Changes to a nanobody against the calcium-binding protein from unclassified Moorena

The target is a calcium-binding protein from unclassified Moorena, and the stretch used here may be one domain of it: MYGNAGTDVLLGDLGNDILDSGSDNDYLYGGFGNDTLTGGSGNDSLYGYGGSSSGERDILTGGTGADTFALGNNAFGTKVAYIGDGNSGYATITDFDGTQSDKVQLGGGISDYTVNYSNVTGTSALDTNLYHKGDLIAVFQDDTSFSLINDTVF
The binder is a nanobody of 120 residues, numbered straight along the chain, and its starting sequence is: QVQLVETGGGLVQAGGSLRLSCAASGNIRFFDSMGWFRQAPGKQRELVAAIWGPDVTDYADSVKGRFTISRDNTKGSVYLQMNSLKPEDTAVYYCAAYTLGSDGRSETYWGRGTQVTVSS

Predicted complex (target, then binder):
Amino acid sequence: MYGNAGTDVLLGDLGNDILDSGSDNDYLYGGFGNDTLTGGSGNDSLYGYGGSSSGERDILTGGTGADTFALGNNAFGTKVAYIGDGNSGYATITDFDGTQSDKVQLGGGISDYTVNYSNVTGTSALDTNLYHKGDLIAVFQDDTSFSLINDTVF
Amino acid sequence: QVQLVETGGGLVQAGGSLRLSCAASGNIRFFDSMGWFRQAPGKQRELVAAIWGPDVTDYADSVKGRFTISRDNTKGSVYLQMNSLKPEDTAVYYCAAYTLGSDGRSETYWGRGTQVTVSS
Repeated sequence: MYGNAGTDVLLGDLGNDILDSGSDNDYLYGGFGNDTLTGGSGNDSLYGYGGSSSGERDILTGGTGADTFALGNNAFGTKVAYIGDGNSGYATITDFDGTQSDKVQLGGGISDYTVNYSNVTGTSALDTNLYHKGDLIAVFQDDTSFSLINDTVF
Repeated sequence: QVQLVETGGGLVQAGGSLRLSCAASGNIRFFDSMGWFRQAPGKQRELVAAIWGPDVTDYADSVKGRFTISRDNTKGSVYLQMNSLKPEDTAVYYCAAYTLGSDGRSETYWGRGTQVTVSS
């Protein structure tokens, strides 16, 4: 069940889940396992990571609107998703668009992060690969416009 | 307006257990992060346990293995199971919740606190 009127909160449980929230500003939490999250229209918040899992790979599609891809935060201690497994676990963000004010929420500080560019997934266009202290945490599919300075919130 | 209300505090002998509960007033709400902090007399408030999203947890070293944070994934409730309590766990315990709004503005909400007293 998805797309109820008003703000929805969608929670995946254990296992590989597909969450599709439709319209309105929604919150999607994938949980443990390899999850596929689609925000649709509206300003959505997508949280793919499920905690202690190693090698977790999630697919995050924000859709239209100003979406937030949560890869960490500093709220009650620094949290960084997808670390500790080298390049095995990460989020694939399929449609990042800074011109729609999409943002990536990160933990720690900007100096903990580096980017490089390669053709890892999607079409033959280059991807942006985001690393926390050498651990791959996200791939921005077919996008080289992502900016650590302009497109992140800590 | 969101208000957080803690329950479950009280007096307990060393070695005992307590379970703290925290509920958000008003509509059911899921917060990005929730946590428990504590403050003993004359000390700074310190993080005890936190949960990010539905199941990413973290604990202060002093409570690992004894305390367990959990949340109700369908609403804005968070719990702290406190086992093997020690006199040094005596403090006022505060529930906290955090959300990042779609406009990029964060909000942190705090409960009023509940007293936990562990007698030797």
Every structure and every outcome below is a computer prediction; nothing here was measured in the laboratory, so whether any of these designs binds is unknown.

1. What happens when two neighbours in the binder's CDR1 both become phenylalanine, M34F + G35F? Predicted binding is sharply reduced, and the model no longer settles on a trustworthy placement. In the template, M34 and G35 each make only marginal contact with the target's F76, so few direct contacts were at stake. Two large aromatic side chains may simply be too bulky here, especially where glycine had none, but the pair cannot be separated. The template stays as it was.

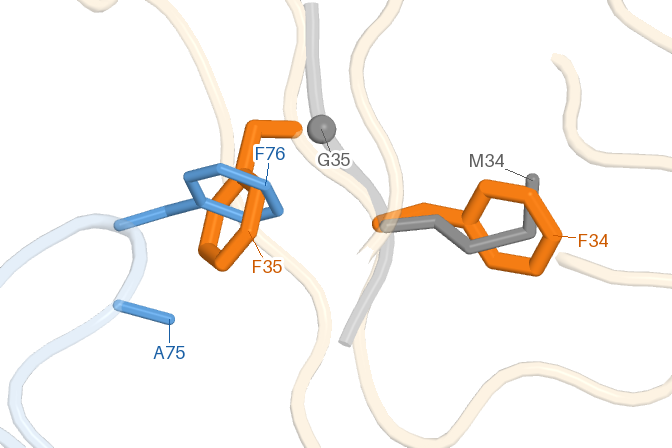
M34F + G35F laid onto the earlier design's pose, with the old side chains gray, the new ones orange, and the target's A75 and F76 blue. Throughout, dashed lines are the polar contacts of just the one model drawn; only those that persist from model to model count as bonds in the text.

2. Does a longer nonpolar side chain at the base of CDR3 help, as in A96M? Predicted binding is essentially unchanged, and the template is kept. A96 rests against the target's F76, and M96 does the same. Around it, the binder's A50 gains contact with F76 and Y98 reaches N73, while Y98 leaves F76 and D58 loses both its contact and its salt bridge with K79. Both side chains are nonpolar and suit an aromatic neighbour, which may be why little changes overall.

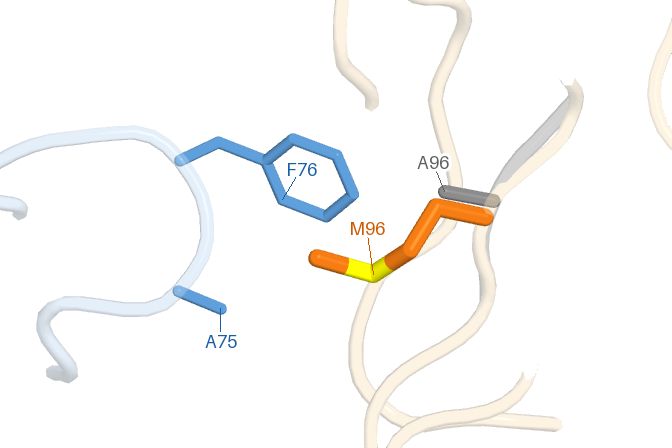
A96M, with the target's A75 and F76.

3. Can CDR1 trade an aromatic for a small polar residue while CDR2 lengthens an acid, F30S + D58E? The modelled interaction gets weaker, and the variant is set aside. F30 lies against the target's V9, L11 and Y29. S30 keeps V9, meets Y27 and forms a hydrogen bond to Y29, but loses L11. E58 holds the same contact and salt bridge with K79 that D58 had. The likelier cause is therefore serine's small, polar side chain, which offers little to nonpolar V9 and L11, though the two changes were not tested apart.

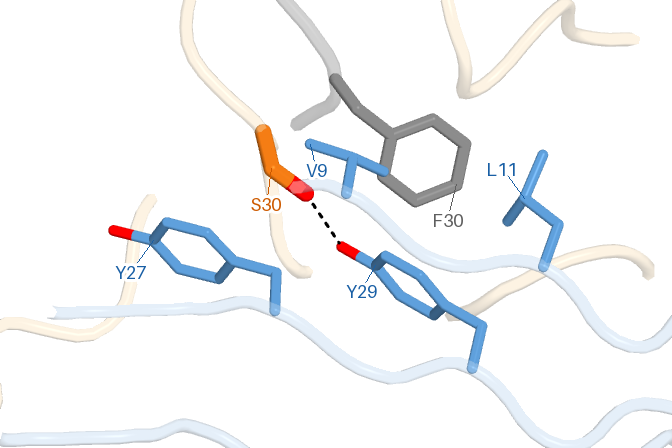
F30S, with the target's V9, L11, Y27 and Y29.

4. What if the large tryptophan of CDR2 shrinks and a nearby threonine becomes acidic, W52V + T57D? Predicted binding falls a long way, with no dependable placement left. W52 is the broadest contact in the template, touching the target's Y47, A70, L71, G72, N73, K79 and A81, whereas T57 has no steady contact at all. Valine is much too small to cover that surface, which may explain the loss, but a part played by D57 cannot be excluded. The template does not change.

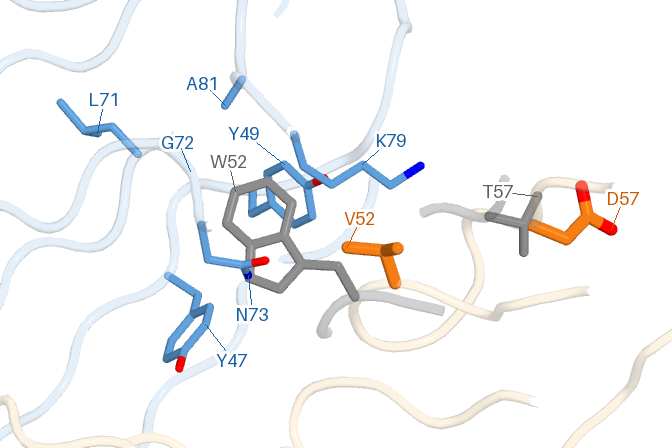
W52V + T57D, with the target's Y47, Y49, L71, G72, N73, K79 and A81.

5. Would another aromatic serve at that position, W52Y on its own? It is predicted to bind less well than the template, which carries on. Y52 keeps K79 and picks up Y49 and F76, but gives up Y47, A70, L71, G72, N73 and A81. Nearby, S33 loses its hydrogen bond to N73, V56 its contact with G51, and D58 its packing against K79. With only one residue altered, the result points to W52 itself: tyrosine is aromatic too, but smaller, and probably covers less.

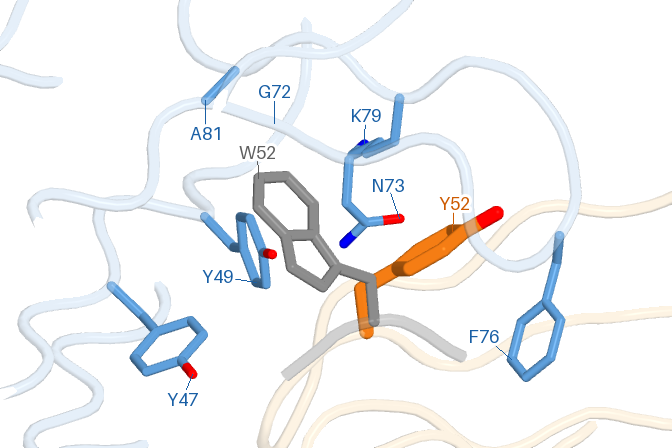
W52Y, with the target's Y47, Y49, G72, N73, F76, K79 and A81.

6. How does the template respond to a bulkier CDR2 together with a flexible CDR3 side chain, G53I + Y98M? The modelled interaction gets weaker, so neither change is carried forward. I53 gains real contact with the target's Y29 and Y47, where G53 had only a trace of Y29. M98 still meets A75 and F76 and adds N73, but the hydrogen bond from Y98 to Q105 is gone. S102 gains N25 and a backbone hydrogen bond to Y27; P54 swaps Y29 for G50, and V56 and D58 lose contacts. Methionine's lack of a hydroxyl may matter, but the pair leaves this open.

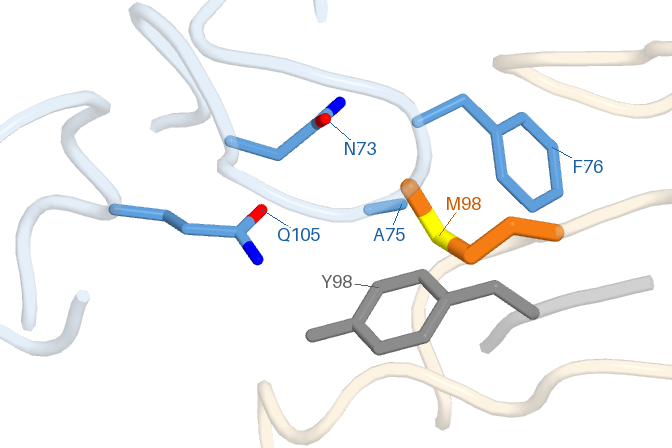
Y98M, with the target's N73, A75, F76 and Q105.

7. What does a large aromatic do near the tip of CDR3, S102F? Predicted binding is improved, and this variant becomes the template. S102 has only slight contact with the target's N25 and N43. F102 spreads over T7, N25, D26, Y27, N43 and D44, and the backbone of L100 now forms a hydrogen bond to Y27. Since this is a single change, the gain belongs to it, and the plausible reason is size: phenylalanine covers a patch that serine leaves largely bare.

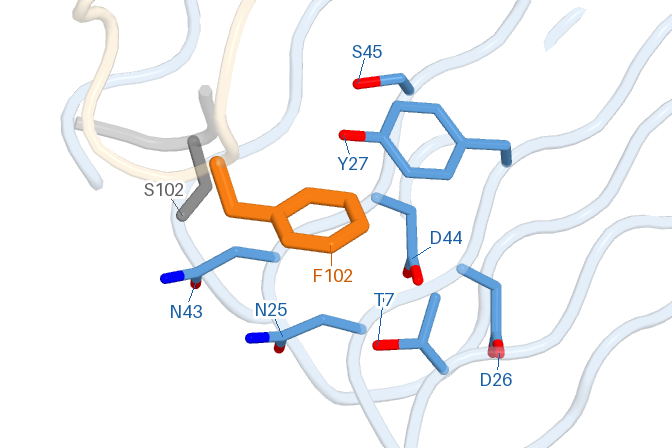
S102F, with the target's T7, N25, D26, Y27, N43, D44 and S45.

8. Is a still larger aromatic useful in CDR1, F30W? Predicted binding stays about the same, and the template keeps F30. W30 holds every contact F30 made, with the target's V9, L11 and Y29, and adds a hydrogen bond to Y29. Elsewhere A50 gains F76, while T108 loses F76 and S33 loses its hydrogen bond to N73. Either aromatic seems to satisfy this nonpolar patch, and the small gains and losses may cancel.

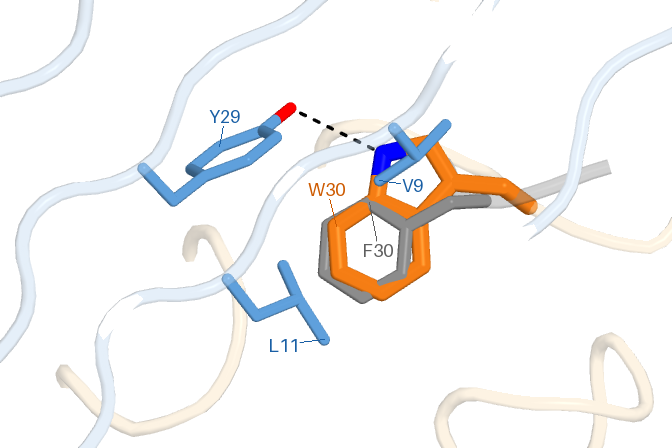
F30W, with the target's V9, L11 and Y29.

9. Could a charge opposite the target's K79 stand in for the tryptophan, W52D + V56L? The modelled interaction gets weaker, and the template stands. D52 does form a salt bridge with K79, but that is all it keeps: contact with Y47, L71, G72 and A81 disappears. L56 holds Y49 and G50 and adds G51, so position 56 loses nothing visible. The contacts suggest that one charge pair does not make up for a broad aromatic surface, though the variant carries both changes.

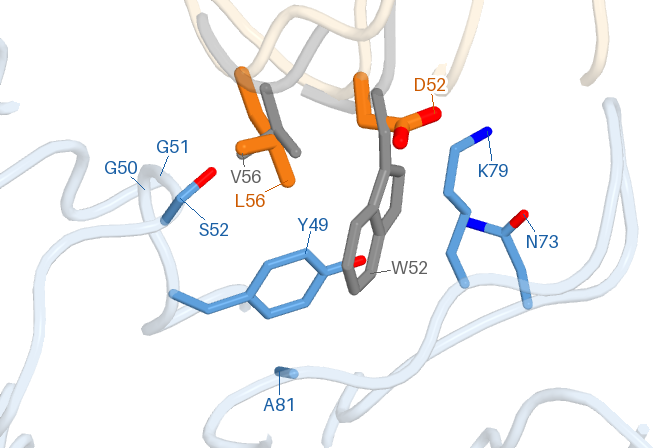
W52D + V56L, with the target's Y49, G50, G51, S52, N73, K79 and A81.

10. What follows when CDR1 loses an acid and gains two large aromatics, D32F + M34W? Predicted binding is reduced, and the variant is not kept. D32 forms hydrogen bonds to the target's Y29 and Y47 and also rests on Y47; F32 on the binder touches only Y27. W34, like M34, makes slight contact with F76. W52 gains V80 and P54 gains the target's F32 and G50, but V56 loses G50 and D58 loses K79 entirely. Phenylalanine cannot replace the polar bonds of D32, a likely though not isolated cause.

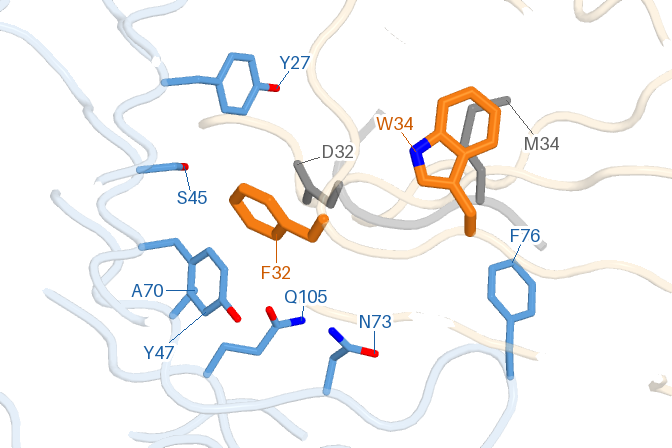
D32F + M34W, with the target's Y27, S45, Y47, A70, N73, F76 and Q105.

11. Can a long, positively charged side chain replace the CDR3 tyrosine, Y98R? It weakens the modelled interaction, and Y98 remains in the template. R98 still lies against the target's A75 and F76, but the hydrogen bond to Q105 is lost. L100 also leaves Q105, F30 moves from L11 to Y27, D32 loses its bond to Y29, and W52 gains N73. Arginine's charge finds no acidic partner in the model, so it may be a poorer match for this largely nonpolar spot than an aromatic ring.

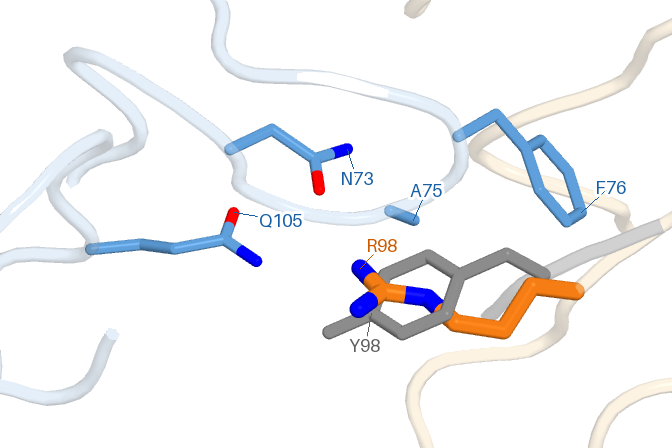
Y98R, with the target's N73, A75, F76 and Q105.

12. What if two nonpolar contacts, one in CDR2 and one in CDR3, both become serine, V56S + F102S? Predicted binding is reduced, and the template is unchanged. S56 has only faint contact with the target's G51 and K79, where V56 rested on Y49 and G50. S102 retains a trace of N43 from the six residues F102 covered, and the backbone hydrogen bond from L100 to Y27 goes too. D58 also loses K79, while A50 gains F76. Small polar side chains probably leave both patches uncovered, and the shares of the two cannot be told apart.

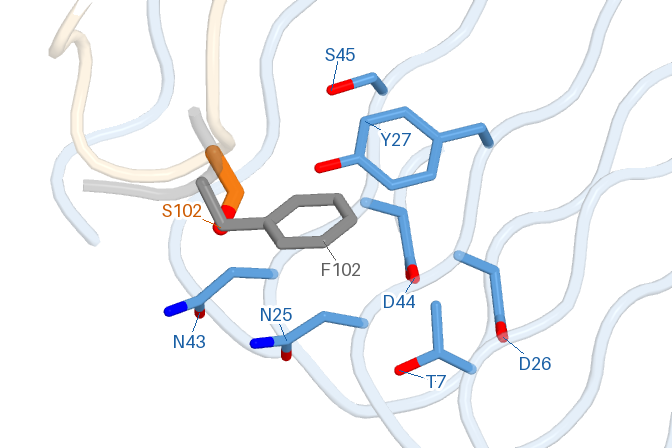
F102S, with the target's T7, N25, D26, Y27, N43, D44 and S45.

13. How does the template take a lysine in CDR1 along with a histidine in CDR2, G35K + W52H? Predicted binding drops severely, and the model offers no reliable placement. G35 has only slight contact with the target's F76, while W52 covers Y47, L71, G72, K79 and A81. Histidine is smaller and more polar than tryptophan, and lysine brings length and charge where there was no side chain; either could be to blame. The template is retained.

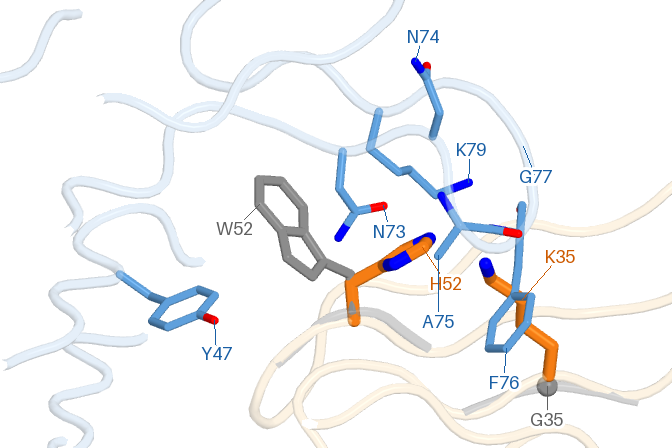
G35K + W52H laid onto the earlier design's pose, with the target's Y47, N73, N74, A75, F76, G77 and K79.

14. What comes of a nonpolar CDR1 residue paired with an arginine in CDR3, S33V + G104R? The modelled interaction gets stronger, and both changes enter the template. V33 gives up the hydrogen bond S33 made to the target's N73 but now touches A75, F76 and K79. G104 had no steady contact, whereas R104 forms hydrogen bonds to T68 and to the backbone of D67 and S101, and lies along K103. W52 loses Y47 and D58 loses K79. Arginine's length and polarity fit its new bonds, but the gain belongs to the pair.

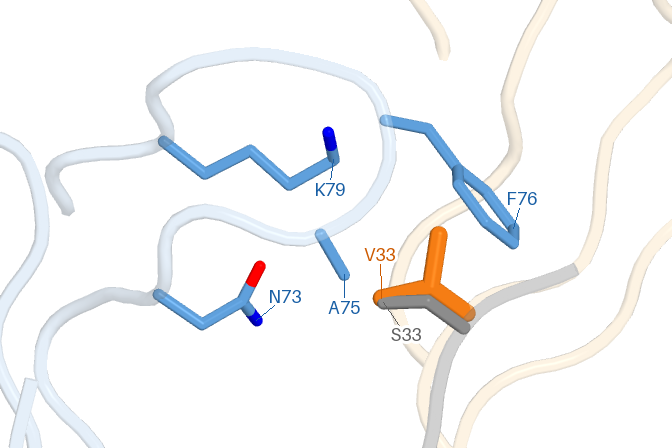
S33V, with the target's N73, A75, F76 and K79.

15. Does CDR2 gain from a small polar residue beside a large aromatic one, D55S + V56Y? Predicted binding is improved again, and the variant becomes the template. S55 keeps D55's contact with the target's F32 and adds a hydrogen bond to the backbone of G50. Y56 keeps Y49 and adds G51 and K79. W52 regains Y47 and N73; V33 trades K79 for N73, and D32 loses its contacts with Y47. Tyrosine's larger surface is a reasonable explanation, but credit is shared between the two.

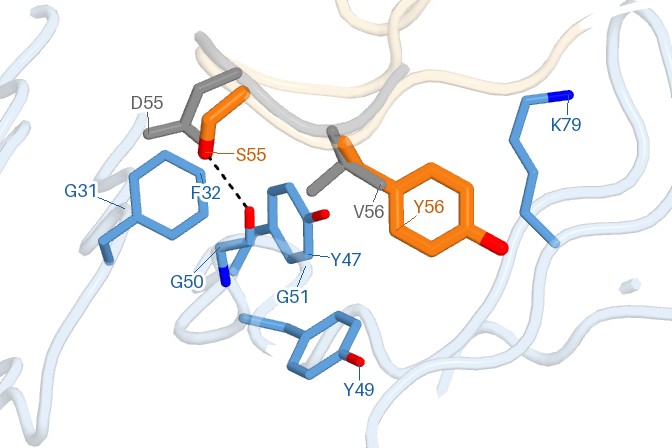
D55S + V56Y, with the target's G31, F32, Y47, Y49, G50, G51 and K79.

This last template, carrying S102F, S33V, G104R, D55S and V56Y, is the best design overall, with predicted binding far better than the start: QVQLVETGGGLVQAGGSLRLSCAASGNIRFFDVMGWFRQAPGKQRELVAAIWGPSYTDYADSVKGRFTISRDNTKGSVYLQMNSLKPEDTAVYYCAAYTLGFDRRSETYWGRGTQVTVSS

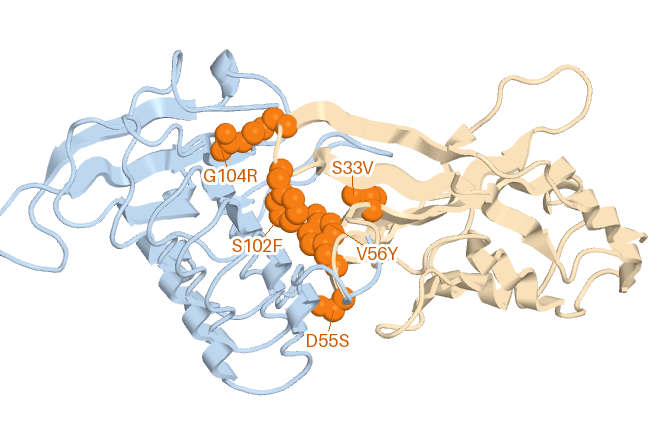
The whole final complex, with the target pale blue, the binder pale orange, and the side chains that differ from the start as orange spheres.

What, then, does this target want from a binder? The predictions favor a broad, largely aromatic surface with a few well-placed polar contacts. W52 is the clearest anchor: valine, tyrosine, aspartate and histidine all do worse there, and tyrosine does so alone. Position 102 wants a large aromatic such as phenylalanine, shown by a single change. Position 30 accepts phenylalanine or tryptophan against V9, L11 and Y29, while serine looks poor.

Other lessons are less certain. Y98 is worth keeping, since arginine alone weakens the prediction; its hydrogen bond to Q105 is absent from the final model, so that bond cannot be the whole story. Tyrosine at 56, serine at 55, valine at 33 and arginine at 104 all look favorable, but only in pairs. D32 probably earns its place through its bond to Y29. Position 96 tolerates alanine or methionine against F76.

What is best avoided is shrinking W52 or trading it for a charge, and probably also adding bulk at G35, where both variants tried lose a reliable placement, though each carried a second change. The salt bridge from D58 to K79 appears dispensable: the final design does without it.